# Editing a minibinder against the chaperone NapD

The target was the chaperone NapD from Marinobacter.

Target sequence: MSDTSSEELHIASFIVHCWPDHLDAIKAQIDQTEGLETGAESPEGKLVVIAEGPHQQRLLETVELLESQPGVLECILVYHELMSAAEAGHEMIDLKQTQ

Starting minibinder: SSRLRKLRALLQVMFTVARRNGDFDFFSDSFFDRFLKDVDEDDREELRELFREIKERLKDGSEEAREQAEDILEEMDRKIRKLES

Structure prediction before any mutation:
Amino acid sequence: MSDTSSEELHIASFIVHCWPDHLDAIKAQIDQTEGLETGAESPEGKLVVIAEGPHQQRLLETVELLESQPGVLECILVYHELMSAAEAGHEMIDLKQTQ
Amino acid sequence: SSRLRKLRALLQVMFTVARRNGDFDFFSDSFFDRFLKDVDEDDREELRELFREIKERLKDGSEEAREQAEDILEEMDRKIRKLES
């Protein structure tokens, strides 16, 4: 496989479906979790969650954590984008490339 | 910026919602402001207007309106890509 290096940035979006009366508690947990943000919500019990992290496994662990929360019915992964460290360096101008 | 990449990830959710003929009440302008902080006010207002147009078409729910919403989403994606460059 010609995948990029292990240095990578993952950005994903997914929909959390939950019971409406649990919505605020689930939002609060997402807001307290590093790498997660709520991007949109519905009073009917839907949350759009945007995630970023260094590894796909970290994102999968986050999904499992959310699925285990009281009131969560499902989490649906919608989009996943992978950026290599080289691709990220193009945009940020990495001034400290010390490997 | 990382906010613009996250905004594009959000747009993919909007594409998915449009194709599923689903509930579309949960996209508010206030959430988009968080992702647009680094964008000039003129571009921000333009993107907000496109979001309003998308929401109006998705409320209609017809097949034609969903196709129009997808076209507007593609226009937003192109604008965001230009802002990233």

All structures and binding effects here were computed, and none were measured.

## Round 1: K6→L + L10→F + F27→L + F31→L

With K6→L + L10→F + F27→L + F31→L, predicted binding diminished. In the starting design, our first reference, binder K6 on helix 1 formed salt bridges with target E37 and E52. Binder L10, F27 and F31 together covered target G39, A40 and I50. The variant could not be placed reliably, so its contacts were unknown. Losing the salt bridges was a plausible cost, but no edit was isolated, and none was kept.

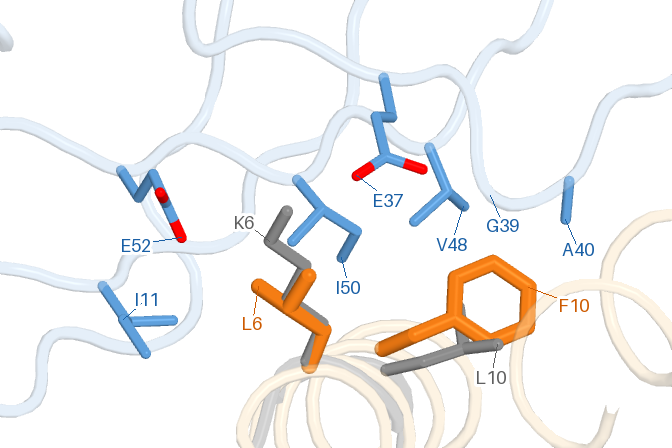
Binder K6→L and L10→F, overlaid on the earlier pose near target E37, G39, I50 and E52, with old side chains gray, new ones orange and target residues blue. Only one of the repeated predictions is pictured each time, with dashes for its possible hydrogen bonds; the discussion ignores those that don't recur across predictions.

## Round 2: S2→I + F27→D

What S2→I + F27→D did to predicted binding was improve it. Binder S2 had only grazed target E52, whereas I2 rested against target L9, a natural hydrophobic pairing. In the binder's loop, F27 had leaned on target A40. D27 instead made a backbone-to-backbone hydrogen bond with target E41, despite bringing like charges close. Either edit could have supplied the gain, and both entered the reference.

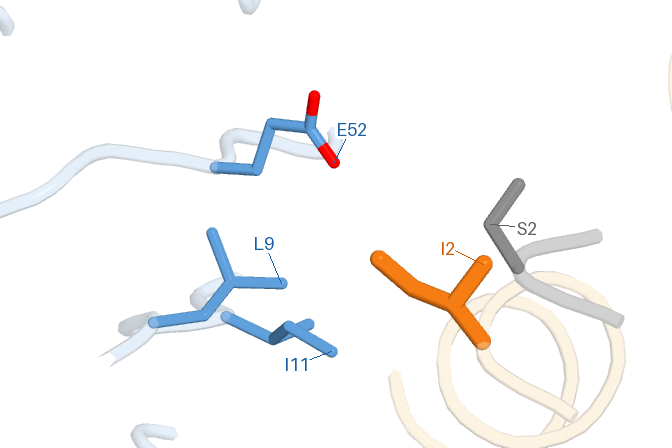
Binder S2→I with target L9, I11 and E52.

## Round 3: F24→M + F26→Y + S28→V + F31→I

Introducing F24→M + F26→Y + S28→V + F31→I left predicted affinity about the same. The pose shifted. Binder F26 had covered target A40 to S42, K46 and V48, but Y26 kept only A40. Binder M24 spread over that patch, where F24 had made no lasting contact. Binder V28 lost the serine's contact with target A40, and I31 only skimmed target G39. The methionine may have offset these losses, and the reference stayed.

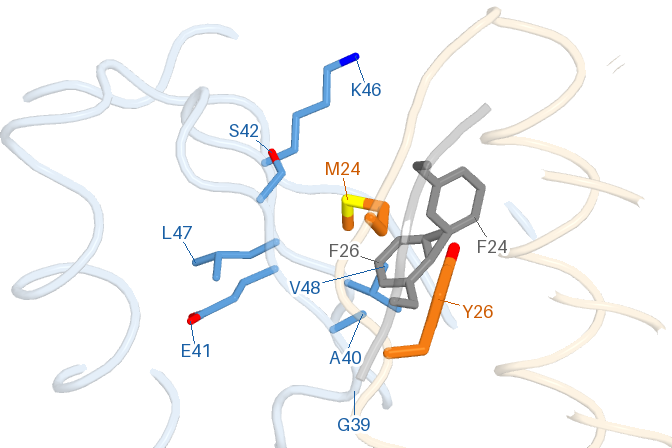
Binder F26→Y and F24→M near target A40, E41, S42 and K46, with the old binder overlaid on the new pose.

## Round 4: F31→W

The F31→W variant showed reduced predicted binding and was dropped. On binder helix 2, F31 had lain against target G39 and I50, while W31 met G39 and A40. Binder F26 also lost target E41, S42 and K46, suggesting that the larger ring disturbed the neighboring loop.

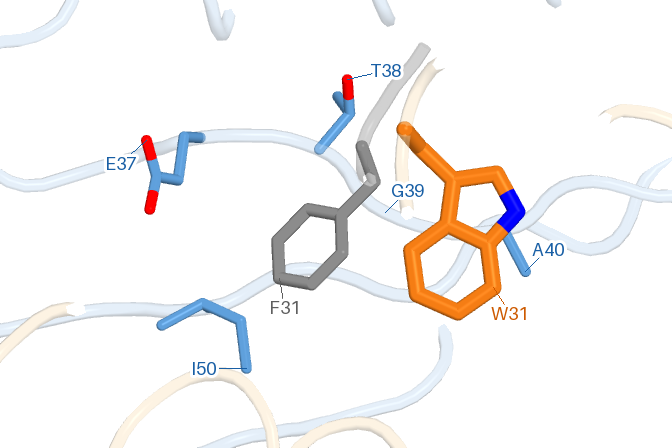
Binder F31→W with target G39, A40 and I50.

## Round 5: F31→M

With F31→M, modelled binding diminished, so the reference kept its phenylalanine. Binder M31 retained target G39 but lost I50. Glycine leaves the backbone of a strand exposed, and a flat ring may have covered that surface better than a flexible chain.

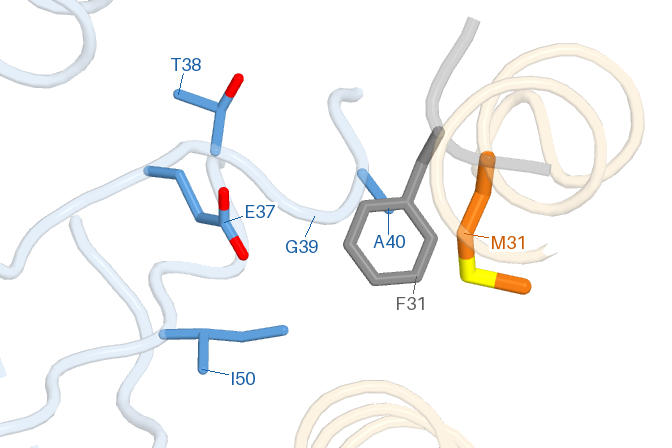
Binder F31→M beside target G39, A40 and I50.

## Round 6: V13→A

What V13→A did to computed binding, relative to the reference, was improve it. On binder helix 1, V13 had touched target I15, V48 and V78, and A13 kept V48 and V78. Elsewhere, binder D27 no longer sat close to the like charge of target E41, and binder F31 lost target G39. Perhaps the smaller side chain let the helix settle more comfortably on the target's strands. The alanine was carried forward.

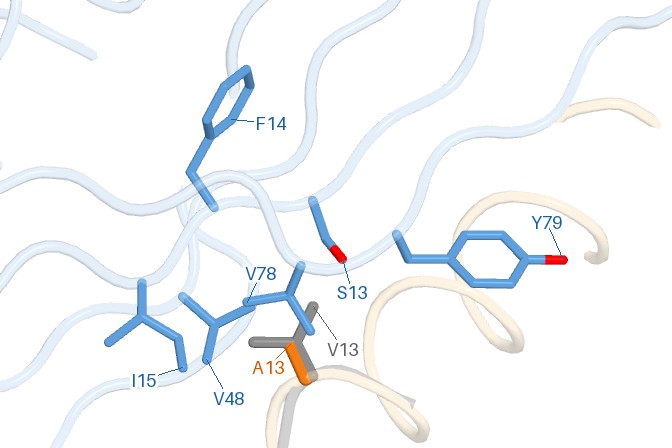
Binder V13→A among target I15, V48 and V78.

## Round 7: S1→N + R5→M

Introducing S1→N + R5→M left expected affinity essentially unchanged. Binder position 1 made no lasting contact either way. Binder R5 had formed salt bridges with target E81 and E87. M5 gave those up, stayed against target E81 and M83, and added I11, while binder R8 gained a hydrogen bond to target Y79. It looked like an even trade, and neither edit was kept.

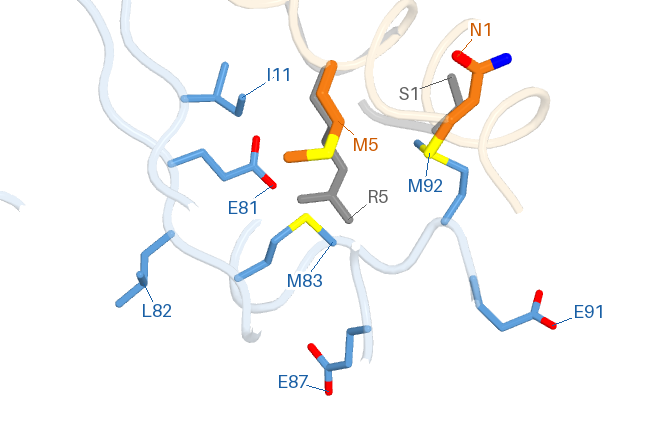
Binder R5→M and S1→N with target I11, E81, M83 and E87.

## Round 8: A9→S + T16→V

The A9→S + T16→V variant showed weaker predicted binding and was set aside. Binder S9 kept the alanine's backbone hydrogen bond to target S13 and added side-chain bonds to that residue. Further along helix 1, V16 lost the threonine's contact with target I15, and binder V17 lost target K46. A hydroxyl must shed water to enter an interface, so its new bonds may have bought little, though either edit could have caused the decline.

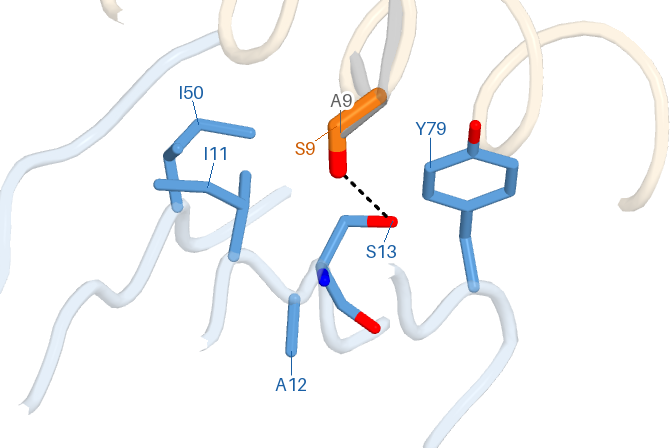
Binder A9→S with target S13 and Y79.

## Round 9: F35→Y + D42→R

With F35→Y + D42→R, predicted binding was enhanced, and both edits joined the reference. On binder helix 2, F35 had contacted target E37 and I50. Y35 stayed against E37 and hydrogen-bonded to it, as suits a hydroxyl beside a carboxylate. Binder R8 gained a hydrogen bond to target Y79, while binder R34 lost one to target T38. Position 42, on helix 3, stayed off the interface, making the tyrosine the likelier but unproven cause.

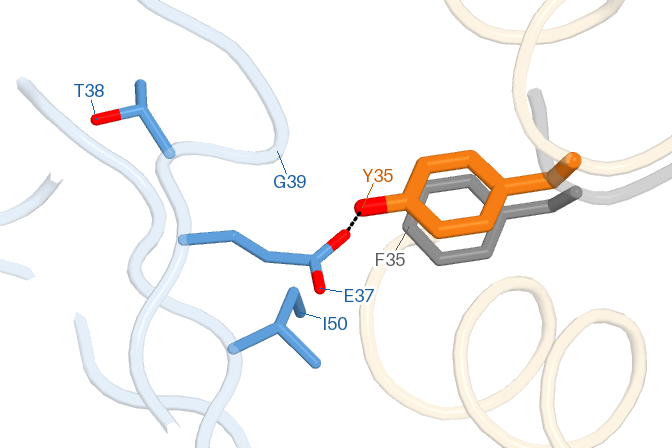
Binder F35→Y with target E37, G39 and I50.

## Round 10: V17→L + A18→G + G22→E + K55→M

The predicted effect of V17→L + A18→G + G22→E + K55→M was to improve binding. Binder V17 had touched target I15 and K46. L17 kept I15, and E22 reached K46 from the loop, where glycine had made no lasting contact. An acid suits a lysine neighbor, although no salt bridge was seen. Binder positions 18 and 55 remained off the interface. All four edits were carried forward, their separate shares unknown.

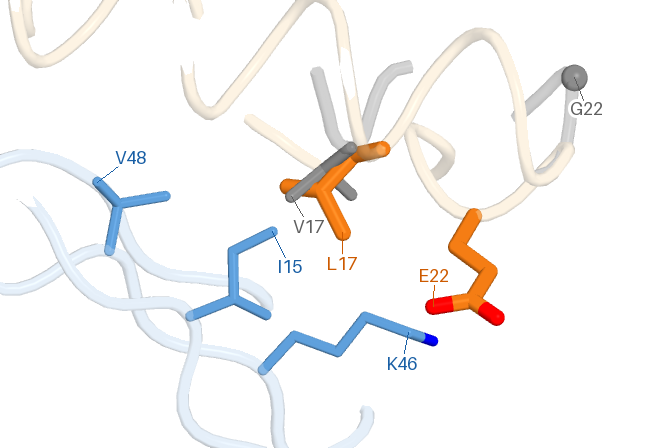
Binder V17→L and G22→E with target I15, K46 and V48.

## Round 11: L10→N + T16→M + L17→Q + D25→F

Introducing L10→N + T16→M + L17→Q + D25→F sharply decreased predicted affinity, and the reference stood. Binder L10 had covered target G39 and V48. In a shifted pose, N10 touched target I50 and hydrogen-bonded to the backbone of A40. Binder Q17 and F25 also gained hydrogen bonds, but M16 lost target I15, and binder F26 lost target E41, S42 and K46. The new polar bonds apparently could not repay the disrupted packing.

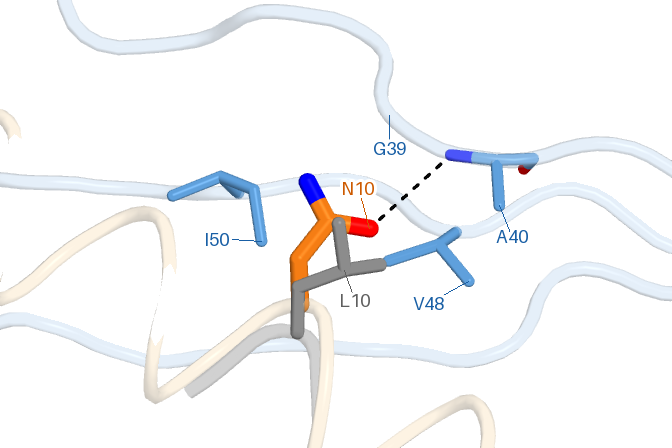
Binder L10→N with target G39, A40, V48 and I50.

## Round 12: F26→V

The F26→V variant showed greatly reduced binding in the model and was discarded. Binder F26 had spanned target A40, E41, S42 and K46, whereas V26 reached only A40. Binder I2, K6 and D25 lost contacts too. This single edit suggested that the ring's reach helped seat the whole binder, a job too large for a short, branched side chain.

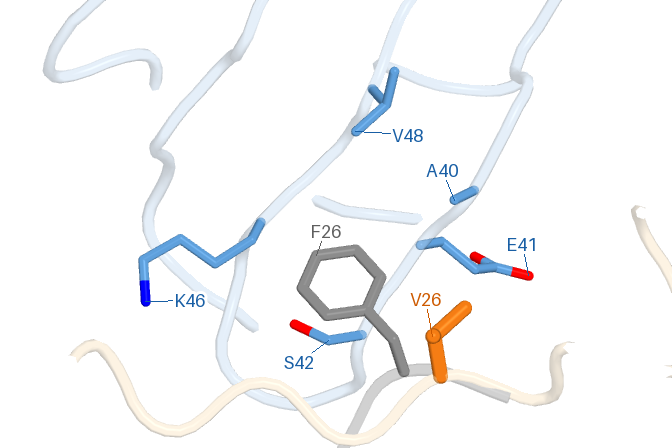
Binder F26→V with target A40, E41, S42 and K46.

## Round 13: Q12→H + F26→V

With Q12→H + F26→V, computed binding diminished, and the reference was retained. Binder H12 lay against target Y79 as Q12 had, and V26 again held only target A40. This time binder F24 moved onto target S42 and K46. That may explain why the loss was milder than with F26→V alone, though the histidine's own contacts offered no reason.

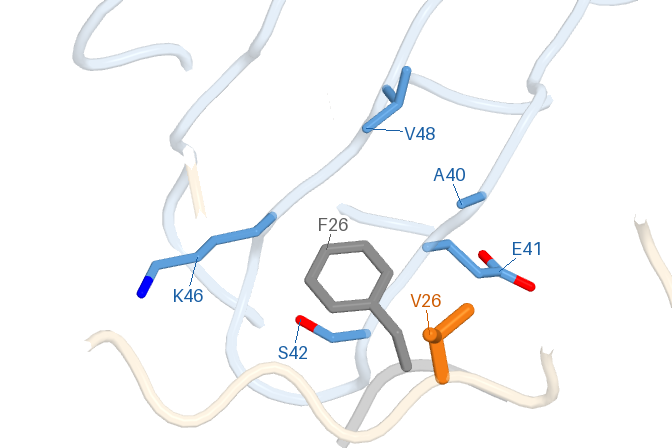
Binder F26→V beside target A40, S42, K46 and V48.

## Round 14: I2→A + R5→L + R20→M + F26→Y

What I2→A + R5→L + R20→M + F26→Y did to predicted binding was reduce it severely. Binder A2 scarcely reached target L9 and I11, which I2 had covered, and L5 lost the arginine's salt bridge to target E81. Binder M20 gave up only marginal contacts, while Y26 left the phenylalanine's patch and merely brushed target E41. With several sites weakened together, no single edit could be blamed. None was kept.

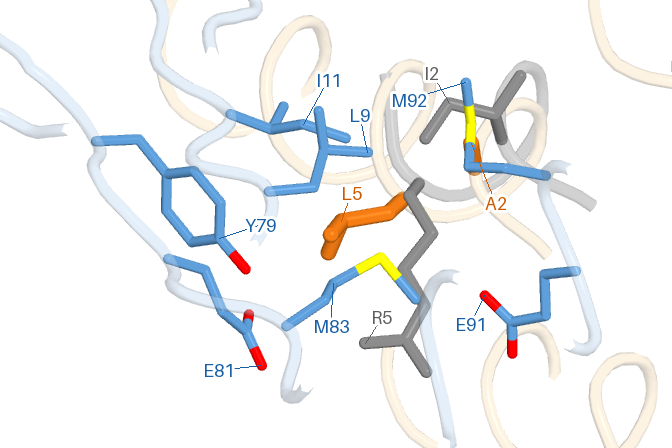
Binder R5→L and I2→A with target L9, I11, E81 and M83.

## Round 15: Q12→H + F26→V + R66→I + A69→G

Introducing Q12→H + F26→V + R66→I + A69→G decreased modelled affinity, leaving the reference in place. Binder H12 preserved the contact with target Y79, and positions 66 and 69, on helix 4, were off the interface before and after. Binder V26 made only glancing contact with target A40 and E41. Given round 12, the missing ring was the likeliest cause.

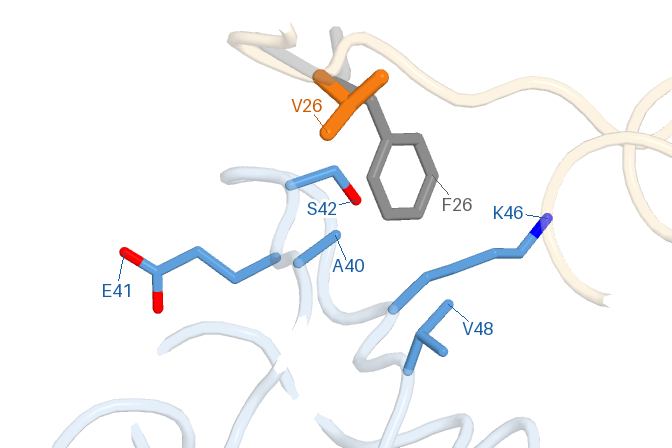
Binder F26→V near target A40, E41 and K46.

## Round 16: R8→I + L17→R + D25→P + F26→L

The R8→I + L17→R + D25→P + F26→L variant showed far weaker predicted binding and was dropped. Binder I8 traded the arginine's salt bridge with target E81 for contact with Y79, and R17 lost the leucine's hold on target I15. The pose shifted, with binder P25 and L26 hardly reaching the target. Binder F24 moved onto target A40 to S42, but evidently could not make up for losses in both helix and loop.

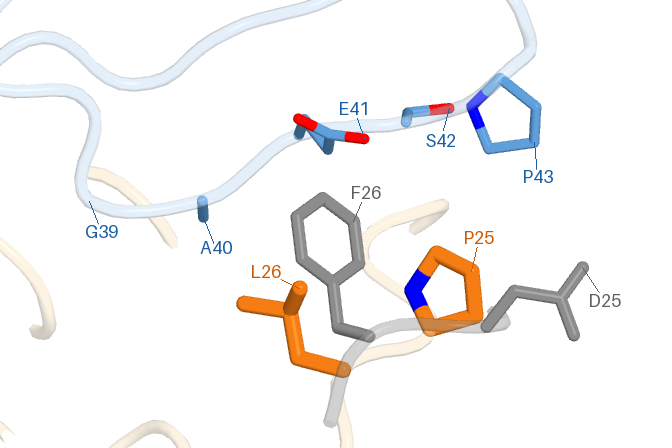
Binder F26→L and D25→P near target A40 to P43, with the old binder overlaid on the new pose.

## Round 17: K6→R

With K6→R, predicted binding was greatly diminished, so the lysine stayed. Binder K6 had lain across target I50 and formed salt bridges with E37 and E52. R6 kept I50 and the E52 bridge but lost E37, and binder F26 slipped off target S42 and K46. The charge was unchanged, which suggested that arginine's broader tip fitted poorly between these acids.

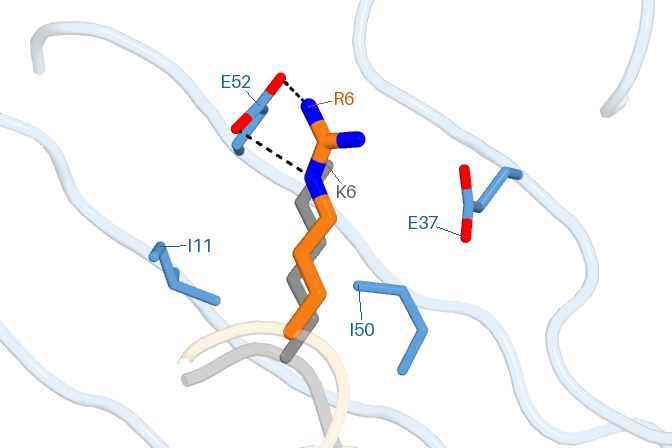
Binder K6→R with target E37, I50 and E52.

## Round 18: K6→L

The effect of K6→L on computed binding was a large reduction, and it was not kept. Binder L6 found hydrophobic partners in target I11 and I50 but lost the lysine's salt bridges, and binder F26 again lost much of its patch. Together with round 17, this implied that the site needed lysine's shape as well as its charge.

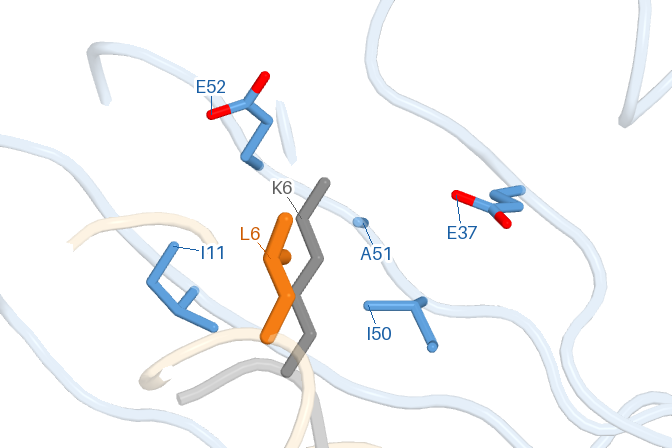
Binder K6→L with target I11, E37, I50 and E52.

## Round 19: F31→G + D71→R

Introducing F31→G + D71→R markedly decreased predicted affinity, and the reference held. Binder F31 had rested on target A40, while G31 only grazed G39. Binder R34 lost its hydrogen bond to the backbone of target G39, and binder I2 and K6 lost some packing. Position 71, on helix 4, never engaged the target. The glycine was therefore the likelier cause, since it removed a ring and may have loosened helix 2.

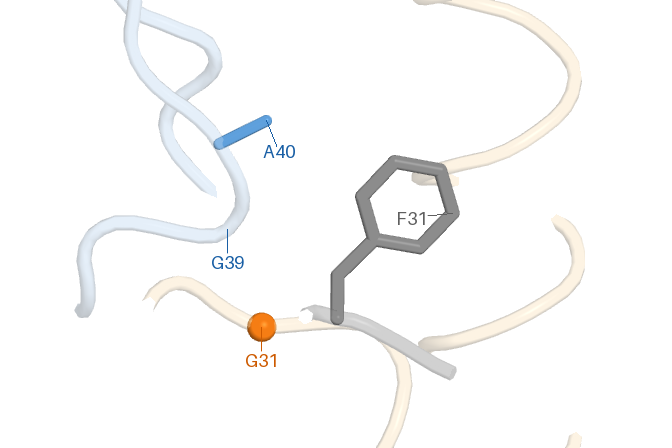
Binder F31→G with target G39 and A40.

## The resulting design and what NapD favored

The best design overall was the reference from round 10, carrying S2→I + V13→A + V17→L + A18→G + G22→E + F27→D + F35→Y + D42→R + K55→M. It was predicted to bind far better than the start, and its interface was modelled with confidence.

Final sequence: SIRLRKLRALLQAMFTLGRRNEDFDFDSDSFFDRYLKDVDERDREELRELFREIMERLKDGSEEAREQAEDILEEMDRKIRKLES

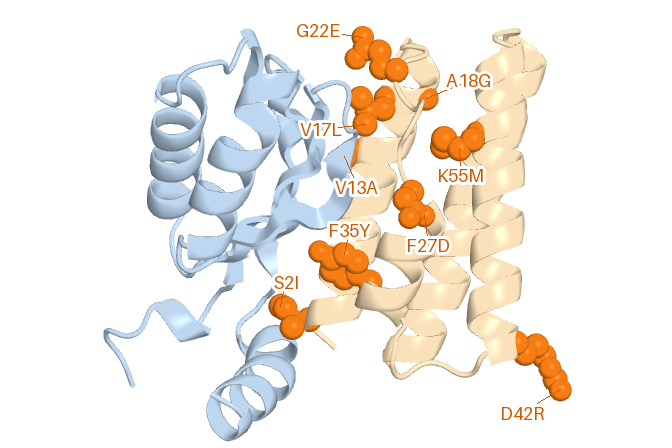
The whole final complex, with the target pale blue, the binder pale orange and side chains that differ from the start as orange spheres.

The predictions favored a helix laid along the target's strands, with lysine at binder position 6 bridging target E37 and E52, and a small alanine at 13 over target V48. Other preferences rested on combined edits and were less certain: hydrophobic I2, L10 and L17 facing target L9, V48 and I15 respectively, and binder A9 beside target S13. Binder R5 and R8 paired with target E81, though methionine was tolerated at 5.

Beyond that helix, the predictions favored aromatic rings: binder F26 across target A40 to S42 and K46, binder F31 on target A40, and probably binder Y35 hydrogen-bonded to target E37.

They argued against arginine or leucine at binder position 6, tryptophan, methionine or probably glycine at 31, and replacing F26, which broke even only in a variant where M24 covered its patch. Nor did they favor extra hydrogen bonds gained at the expense of established packing.